Biochemist: The target is a DUF7768 domain-containing protein.

Target sequence: MKLCYIAGPYRAECALKTSRNVSRAEQMGKRLTLERPEWFPVIPHKNTELWDFDGGLRNVQPEYYLSGTLEVMRRCDAVLVLPDYRRSSGTLAEIAEAERLGIPVYYSVGSIPHGD

Starting minibinder sequence: MSKEEKNYRILKRIFDLINDTLEEGVKKGLDLKEVGRELKIIIRERYSKYLSERELENIFKELDELVEEYERMQ

This is the structural model for those sequences.
Amino acid sequence: MKLCYIAGPYRAECALKTSRNVSRAEQMGKRLTLERPEWFPVIPHKNTELWDFDGGLRNVQPEYYLSGTLEVMRRCDAVLVLPDYRRSSGTLAEIAEAERLGIPVYYSVGSIPHGD
Amino acid sequence: MSKEEKNYRILKRIFDLINDTLEEGVKKGLDLKEVGRELKIIIRERYSKYLSERELENIFKELDELVEEYERMQ
């Protein structure tokens, strides 16, 4: 089974936009599962979802989360990029790192190869 | 649970409904602007007791943007 990292905007300036971003990422992961079952979605948005509401974690630096999710991406077999990525510096950095490492980058579920 | 967490969870449920409904509309070849108008009615009916009018207006602005985004994928 191959791992597919879902890359896209996550944390935003307000709960409305953050919730929108997480919903889009989760839906893309579910769609990948249904349409490409040999690929398993890795959705970093869900890994630390709701951690903003944990007072014990409020002092964790943003760099920790960015570095951690980037390390997860490096261990995946491909990256699937959400449509609204262009205004996300974190997502753009992930795409650049994936390209540098030769990790395939896809912009739609339909472009992801079927596995056998 | 905090008020902020409850608000986030409500917003997440709303956007899950929006994205699921628009994706199905794309698959069925529906008029997505009409789907968006119907979604506004549903969201107001189900969630107006949890949200201010300003919050609903902000959600509907994001919904309009999502409709345009999904239309570009058709």
């Amino acid at each position: 089974m191959k791992l597919c990292y879902i890359a896209g905007p996550y944390r935003a300036e307000c709960a409305l936009k953050t919730s929108r971003n997480v919903s889009r990422a989760e839906q893309m992961g579910k769609r990948l599962t249904l349409e490409r079952p040999e690929w398993f979605p890795v959705i970093p948005h869900k890994n630390t979802e709701l951690w903003d509401f944990d007072g014990g974690l409020r002092n964790v630096q943003p760099e920790y989360y960015l570095s951690g999710t980037l390390e997860v991406m490096r261990r995946c077999d491909a990256v699937l990029v959400l449509p609204d990525y262009r205004r996300s510096s974190g997502t753009l950095a992930e795409i650049a790192e994936a390209e540098r490492l030769g990790i395939p980058v896809y912009y739609s579920v339909g472009s992801i190869p079927h596995g056998d | 649970m905090s008020k902020e967490e409850k608000n986030y969870r409500i917003l997440k449920r709303i956007f899950d409904l929006i994205n699921d409904t628009l994706e199905e509309g794309v698959k069925k070849g529906l008029d997505l602007k009409e789907v968006g108008r119907e979604l506004k009615i549903i969201i107001r009916e189900r969630y107006s007791k949890y949200l201010s009018e300003r919050e609903l207006e902000n959600i509907f602005k994001e919904l309009d943007e999502l409709v345009e985004e999904y239309e570009r994928m058709q």

Structural biologist: All structures and binding effects here are computed predictions, with no experimental test behind them.

Biochemist: Round one makes Lys12Gly and Glu62Ile in the binder. What happens?

Structural biologist: Predicted binding is greatly reduced. Binder Lys12 lies against target Val22 and Ser23 and forms a salt bridge with Glu26, while binder Glu62 pairs with target Arg20. The variant cannot be placed reliably on the target. Both charges are gone, and glycine may loosen the first helix, but these effects cannot be separated. The starting design remains the incumbent.

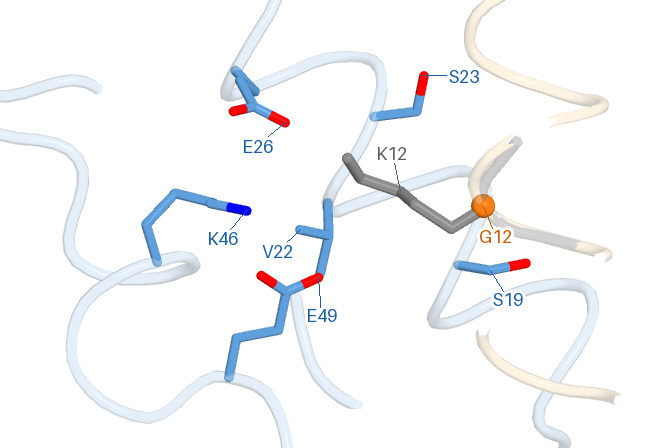
Lys12Gly near target Val22, Ser23 and Glu26, overlaid on the earlier pose, with the old side chain gray, the new residue orange and target residues blue. Throughout, dashed lines are the polar contacts of just the one model drawn; a bond that most other predictions lack is treated as absent in the text.

Biochemist: What about Glu23Gln?

Structural biologist: Predicted binding is essentially unchanged, so the edit is dropped. Binder Glu23, in the first helix, hydrogen-bonds to target Gln27 and pairs with Arg31, but also sits near the target's negative Glu35. Glutamine simply rests against Gln27. Losing an attraction and a repulsion together may even out.

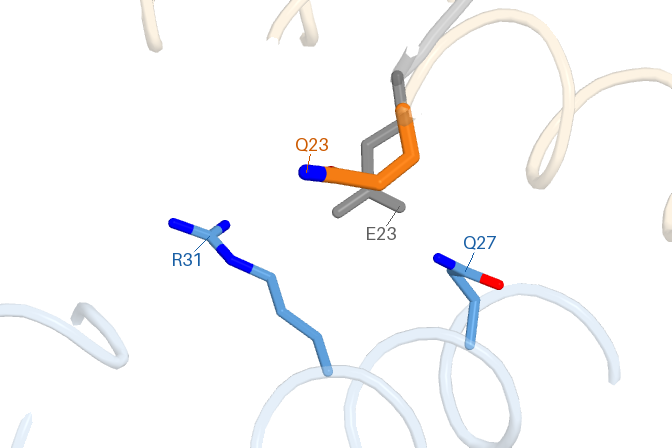
Glu23Gln beside target Gln27 and Arg31.

Biochemist: And Glu23Ser, at the same position?

Structural biologist: It outperforms in silico and becomes the incumbent. Serine also removes the charge, but both touches target Gln27 and keeps a hydrogen bond to it. Binder Asn19 gains contact with target Arg24 and Gln27, although binder Tyr70 loses its hydrogen bond to Gln27. A small polar side chain may fit this spot more comfortably than a long one.

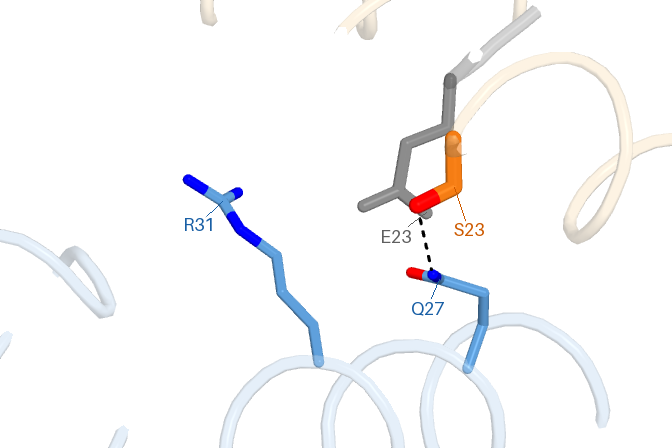
Glu23Ser beside target Gln27 and Arg31.

Biochemist: Round four combines Lys12Arg and Asp20Ala.

Structural biologist: This is expected to be a stronger binder, and both edits carry forward. Binder Arg12 keeps lysine's salt bridge to target Glu26 and adds one to Glu49, plausibly because its broad guanidinium group can span the acids. Binder position 20 only grazes the target as either aspartate or alanine. The contacts point toward arginine, but this round does not isolate it.

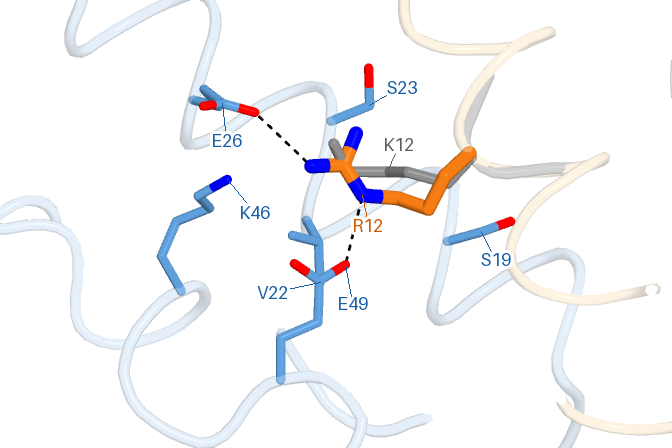
Lys12Arg with target Ser19, Val22, Glu26, Lys46 and Glu49.

Biochemist: How do Tyr8Ile and Met73Glu fare?

Structural biologist: The pair underperforms in silico by a wide margin and is discarded. Binder Tyr8, in the first helix, covers target Ala15, Thr18, Ser19, Leu50 and Phe53 and hydrogen-bonds to Glu49. Isoleucine retains only Ala15, Leu50 and Phe53. In the third helix, binder position 73 trades contact with target Pro83 for a salt bridge to Arg24. Losing tyrosine's ring and hydroxyl looks the likelier cause, though either edit could contribute.

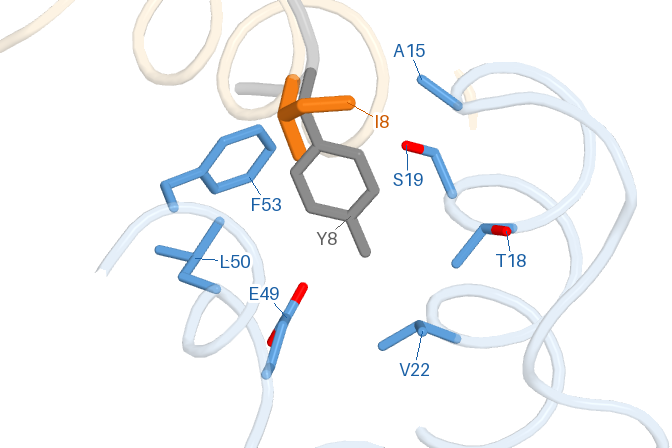
Tyr8Ile among target Ala15, Thr18, Ser19, Glu49, Leu50 and Phe53.

Biochemist: What does Glu69Leu do by itself?

Structural biologist: It is predicted to be strongly deleterious, so the incumbent stands. Binder Glu69, in the third helix, forms a salt bridge with target Arg24 and leans on Pro83. Leucine hardly reaches either, suggesting that a hydrophobic side chain cannot stand in for an acid beside this arginine.

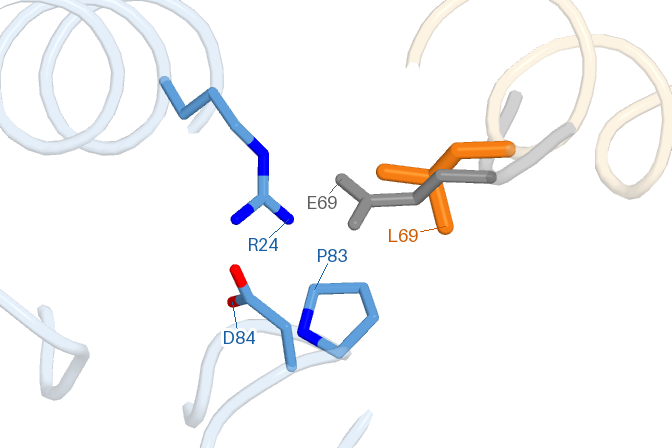
Glu69Leu near target Arg24, Pro83 and Asp84.

Biochemist: Next door, Tyr70Phe removes a hydroxyl.

Structural biologist: Predicted binding is reduced, and tyrosine stays. Binder Tyr70 only brushes target Gln27, and phenylalanine makes no lasting contact. Binder Leu66 also loses touch with target Arg24. The third helix may shift a little, but the direct contacts do not explain much.

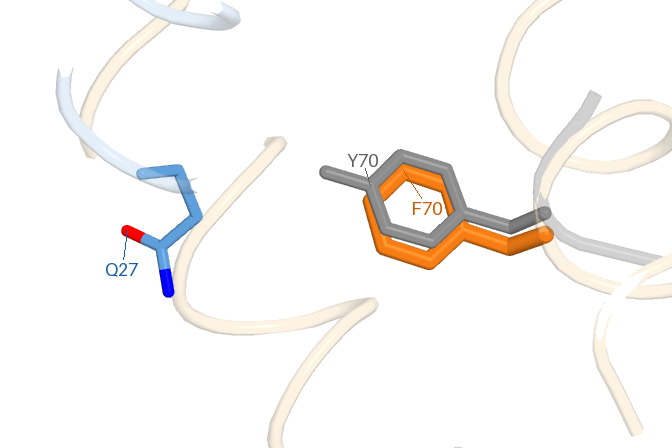
Tyr70Phe near target Gln27.

Biochemist: Round eight pairs Glu34Ala with Met73Glu.

Structural biologist: Predicted binding is improved, making this the incumbent. Binder position 34, in the second helix, has no stable target contact before or after. Binder Glu73 gives up methionine's contact with target Pro83 for salt bridges to Arg24 and Arg31, and binder Tyr70 now hydrogen-bonds to Arg24. An acid plausibly suits this basic patch, though Glu34Ala may share the credit. This also casts more suspicion on Tyr8Ile in round five.

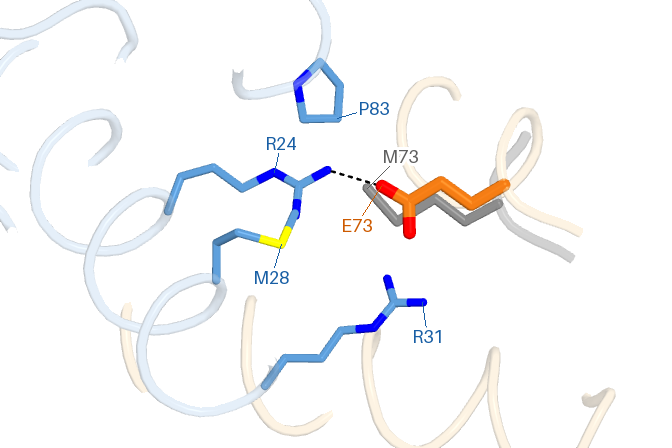
Met73Glu with target Arg24, Met28, Arg31 and Pro83.

Biochemist: What follows from Glu62Gln with Glu69Leu?

Structural biologist: The variant is expected to be a much weaker binder and is set aside. In the incumbent, binder Glu62 pairs with target Arg20, and binder Glu69 with target Arg20 and Arg24. With both acids gone, no dependable binding arrangement emerges. Glu69Leu was already costly alone, so glutamine's share is unclear.

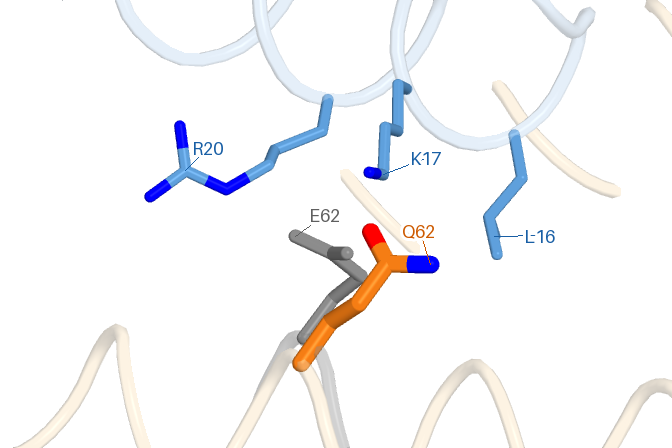
Glu62Gln, superimposed on the earlier pose, near target Leu16, Lys17 and Arg20.

Biochemist: And Glu5Tyr together with Arg12Lys?

Structural biologist: That combination underperforms the incumbent in silico, and neither edit is kept. Binder Tyr5 holds glutamate's contact with target Phe53 and adds Leu50. Binder Lys12, however, pairs with target Glu26 without bridging to Glu49, and binder Ile59 leaves target Leu16. This agrees with a preference for arginine at position 12, though again another edit comes along.

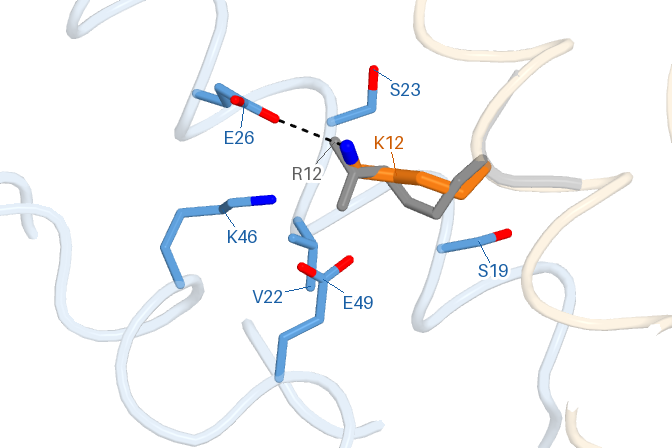
Arg12Lys with target Val22, Ser23, Glu26 and Glu49.

Biochemist: Round eleven has Glu4Ala and Glu62Gln.

Structural biologist: Together they are predicted to be highly deleterious, and the incumbent holds. Binder Glu4 normally rests on target Phe53, while binder Glu62 lies along target Leu16, Lys17 and Arg20. The variant's placement is too uncertain to read new contacts. Glutamine has glutamate's shape but cannot form its salt bridge, which may matter here.

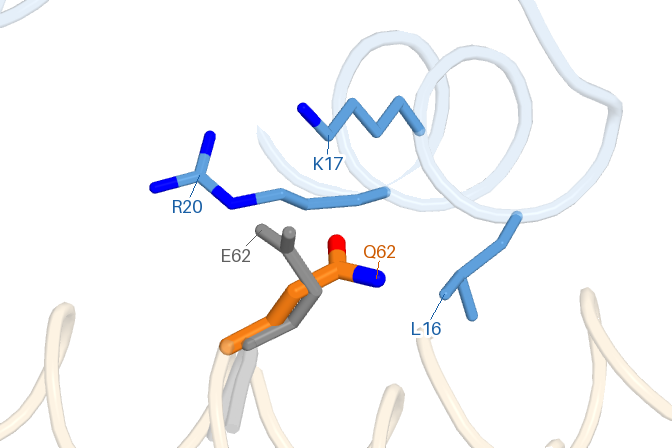
Glu62Gln beside target Leu16, Lys17 and Arg20, with the variant overlaid on the earlier pose.

Biochemist: Then what does Glu4Ala do alone?

Structural biologist: It is predicted to be neutral and is not adopted. Alanine still touches target Phe53 from the start of the binder's first helix, so the long acidic side chain seems dispensable. That implicates Glu62Gln in the previous round, alone or through the combination.

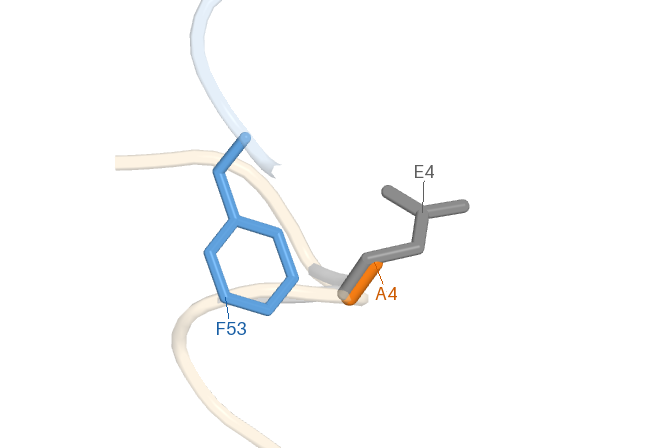
Glu4Ala beside target Phe53.

Biochemist: Phe15Trp and Asn19Gln both enlarge side chains in the first helix. What is the result?

Structural biologist: A weaker binder is expected, so both are dropped. Binder Trp15 keeps phenylalanine's contacts with target Leu16, Ser19 and Arg20, and hydrogen-bonds to the Leu16 backbone. Binder Gln19, like asparagine, hydrogen-bonds to target Ser23. But binder Ser23 loses its packing against target Gln27, as do binder Glu62 and Leu66 against target Arg20. The added bulk may prop neighboring residues away from the surface.

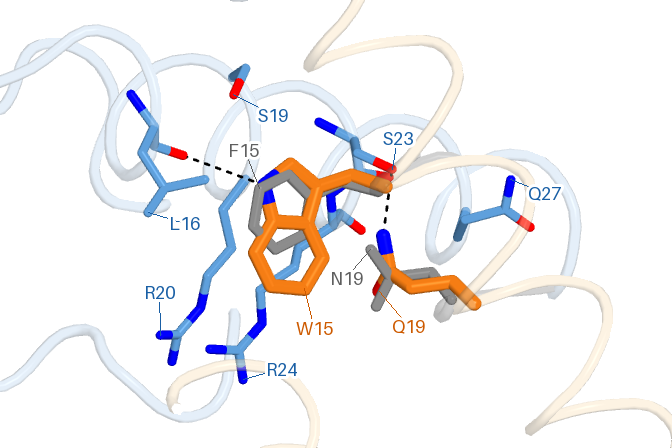
Phe15Trp and Asn19Gln along target Leu16, Ser19, Arg20, Ser23, Arg24 and Gln27.

Biochemist: How does Glu62Ile fare on its own?

Structural biologist: Predicted binding is reduced, and glutamate stays. Isoleucine still lies against target Leu16 and Arg20, but loses the salt bridge and the contact with Lys17. Binder Ile59 and Tyr70 also let go of target Leu16 and Arg24, respectively. Hydrophobic contact may partly compensate for the missing charge, which would fit a milder loss than in the variants carrying glutamine.

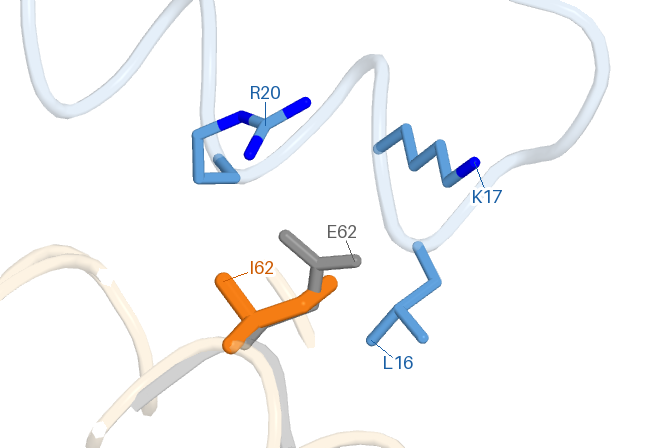
Glu62Ile with target Leu16, Lys17 and Arg20.

Biochemist: Round fifteen is Arg12His.

Structural biologist: It badly underperforms in silico, so arginine remains. Histidine hydrogen-bonds to target Glu26 and Glu49 where arginine forms salt bridges, and touches target Ser23 instead of Ser19 and Val22. Since histidine is shorter and mostly uncharged, the position appears to need reach and positive charge as well as hydrogen bonding.

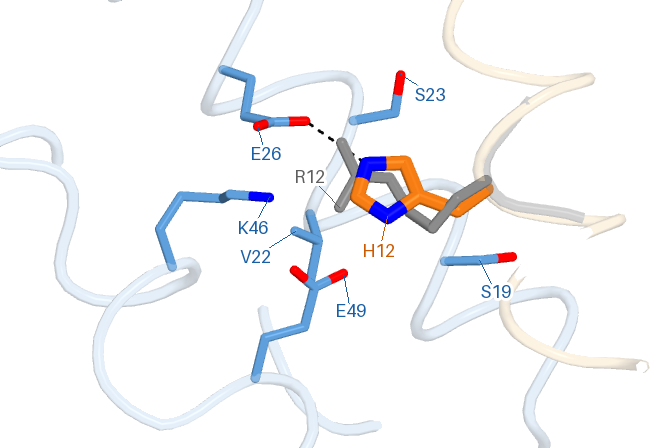
Arg12His among target Ser19, Val22, Ser23, Glu26 and Glu49.

Biochemist: What about Ser2Val with Glu62Lys?

Structural biologist: Predicted binding is sharply reduced, and the incumbent is retained. Binder Ser2, in a loop, only skims target Phe53, whereas Glu62Lys puts a positive charge where an acid paired with target Arg20, close to Lys17. Repulsion is a reasonable guess, but the variant has no trustworthy pose, and the edits are not separated.

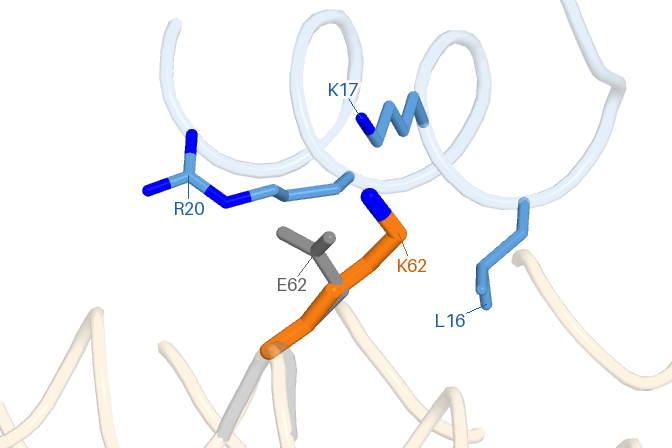
Glu62Lys, placed on the earlier pose, near target Leu16, Lys17 and Arg20.

Biochemist: And Asn19Ser with Glu62Asp?

Structural biologist: This is expected to be a far weaker binder, and neither edit survives. Binder Asp62 keeps the salt bridge to target Arg20 and adds one to Lys17. Binder Ser19, though, loses asparagine's hydrogen bond to target Ser23 and its contact with Arg24, while binder Phe15 loses its hold on target Ser19 and Ser23. Extra salt bridges apparently cannot offset a poorly seated first helix, although either edit might cause that shift.

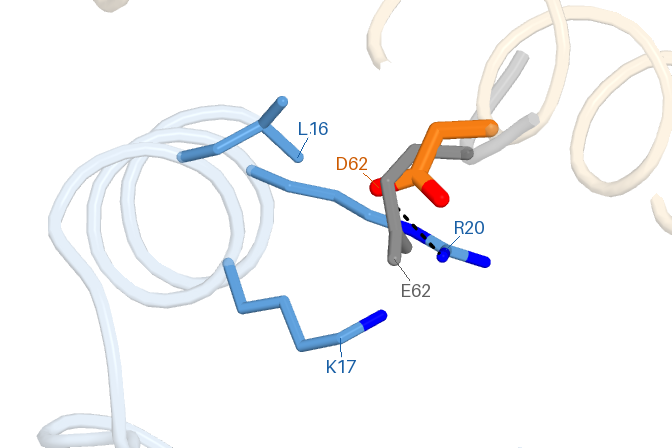
Glu62Asp with target Leu16, Lys17 and Arg20.

Biochemist: What does Leu30Glu do?

Structural biologist: Predicted binding is about the same, and leucine stays. Binder position 30 lies in a loop where neither side chain makes sustained contact with the target, which probably explains the indifference.

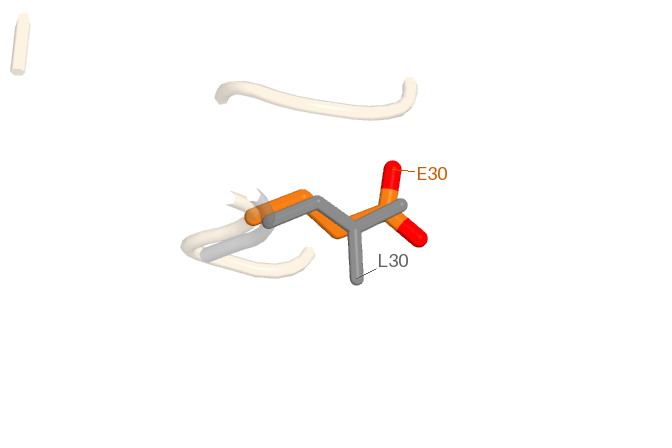
Leu30Glu, with no target residue close enough to show.

Biochemist: And Leu66Lys?

Structural biologist: It is predicted to be severely deleterious and is rejected. Binder Leu66, in the third helix, rests against target Arg20, and with lysine there no convincing complex emerges. The edit probably both removes a hydrophobic support and brings positive charge up to the target's arginines.

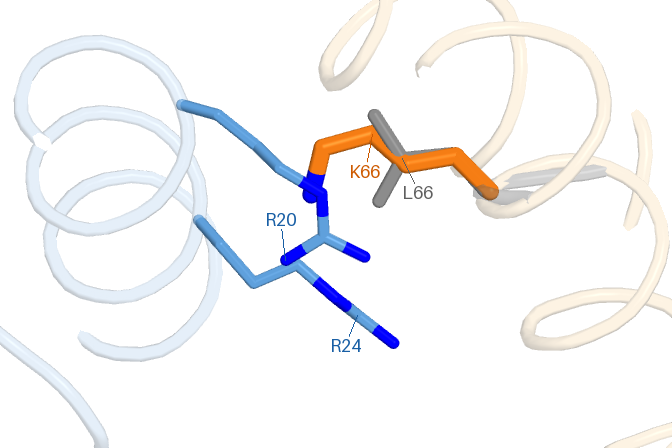
Leu66Lys, overlaid on the earlier pose, near target Arg20 and Arg24.

Biochemist: Which design is best overall?

Structural biologist: The incumbent from round eight, carrying Lys12Arg, Asp20Ala, Glu23Ser, Glu34Ala and Met73Glu. It is expected to be a much stronger binder than the start, and its interface is modeled with confidence.

Its sequence is: MSKEEKNYRILRRIFDLINATLSEGVKKGLDLKAVGRELKIIIRERYSKYLSERELENIFKELDELVEEYEREQ

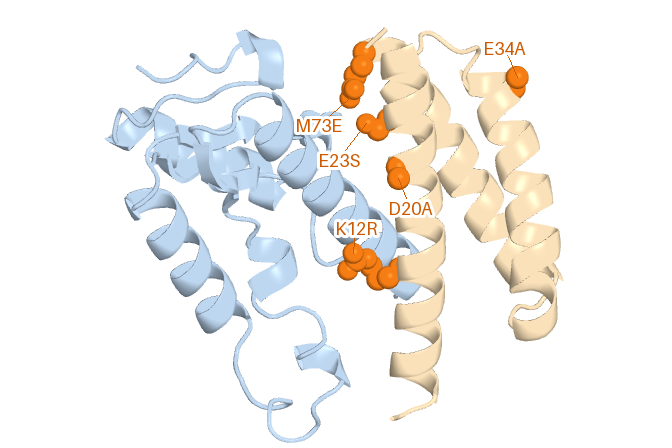
The whole final complex, with the target pale blue, the binder pale orange and side chains that differ from the start as orange spheres.

Biochemist: So what does this target want from a binder?

Structural biologist: The predictions favor an interface carried by the binder's first and third helices. On the first, they favor tyrosine at position 8 against target Glu49, Leu50 and Phe53, and arginine at 12 spanning target Glu26 and Glu49. Binder Phe15 and Asn19 seem well sized for the surface around target Ser23, and a small polar residue at binder position 23 suits target Gln27.

On the third helix, they favor glutamates at 62, 69 and probably 73, facing target Arg20, Arg24 and Arg31, with binder Leu66 and Tyr70 retained. They argue against neutralizing Glu62 or Glu69, putting lysine on that face, shortening Arg12, or enlarging positions 15 and 19 together. Binder positions 4 and 30 appear tolerant, at least of alanine and glutamate respectively.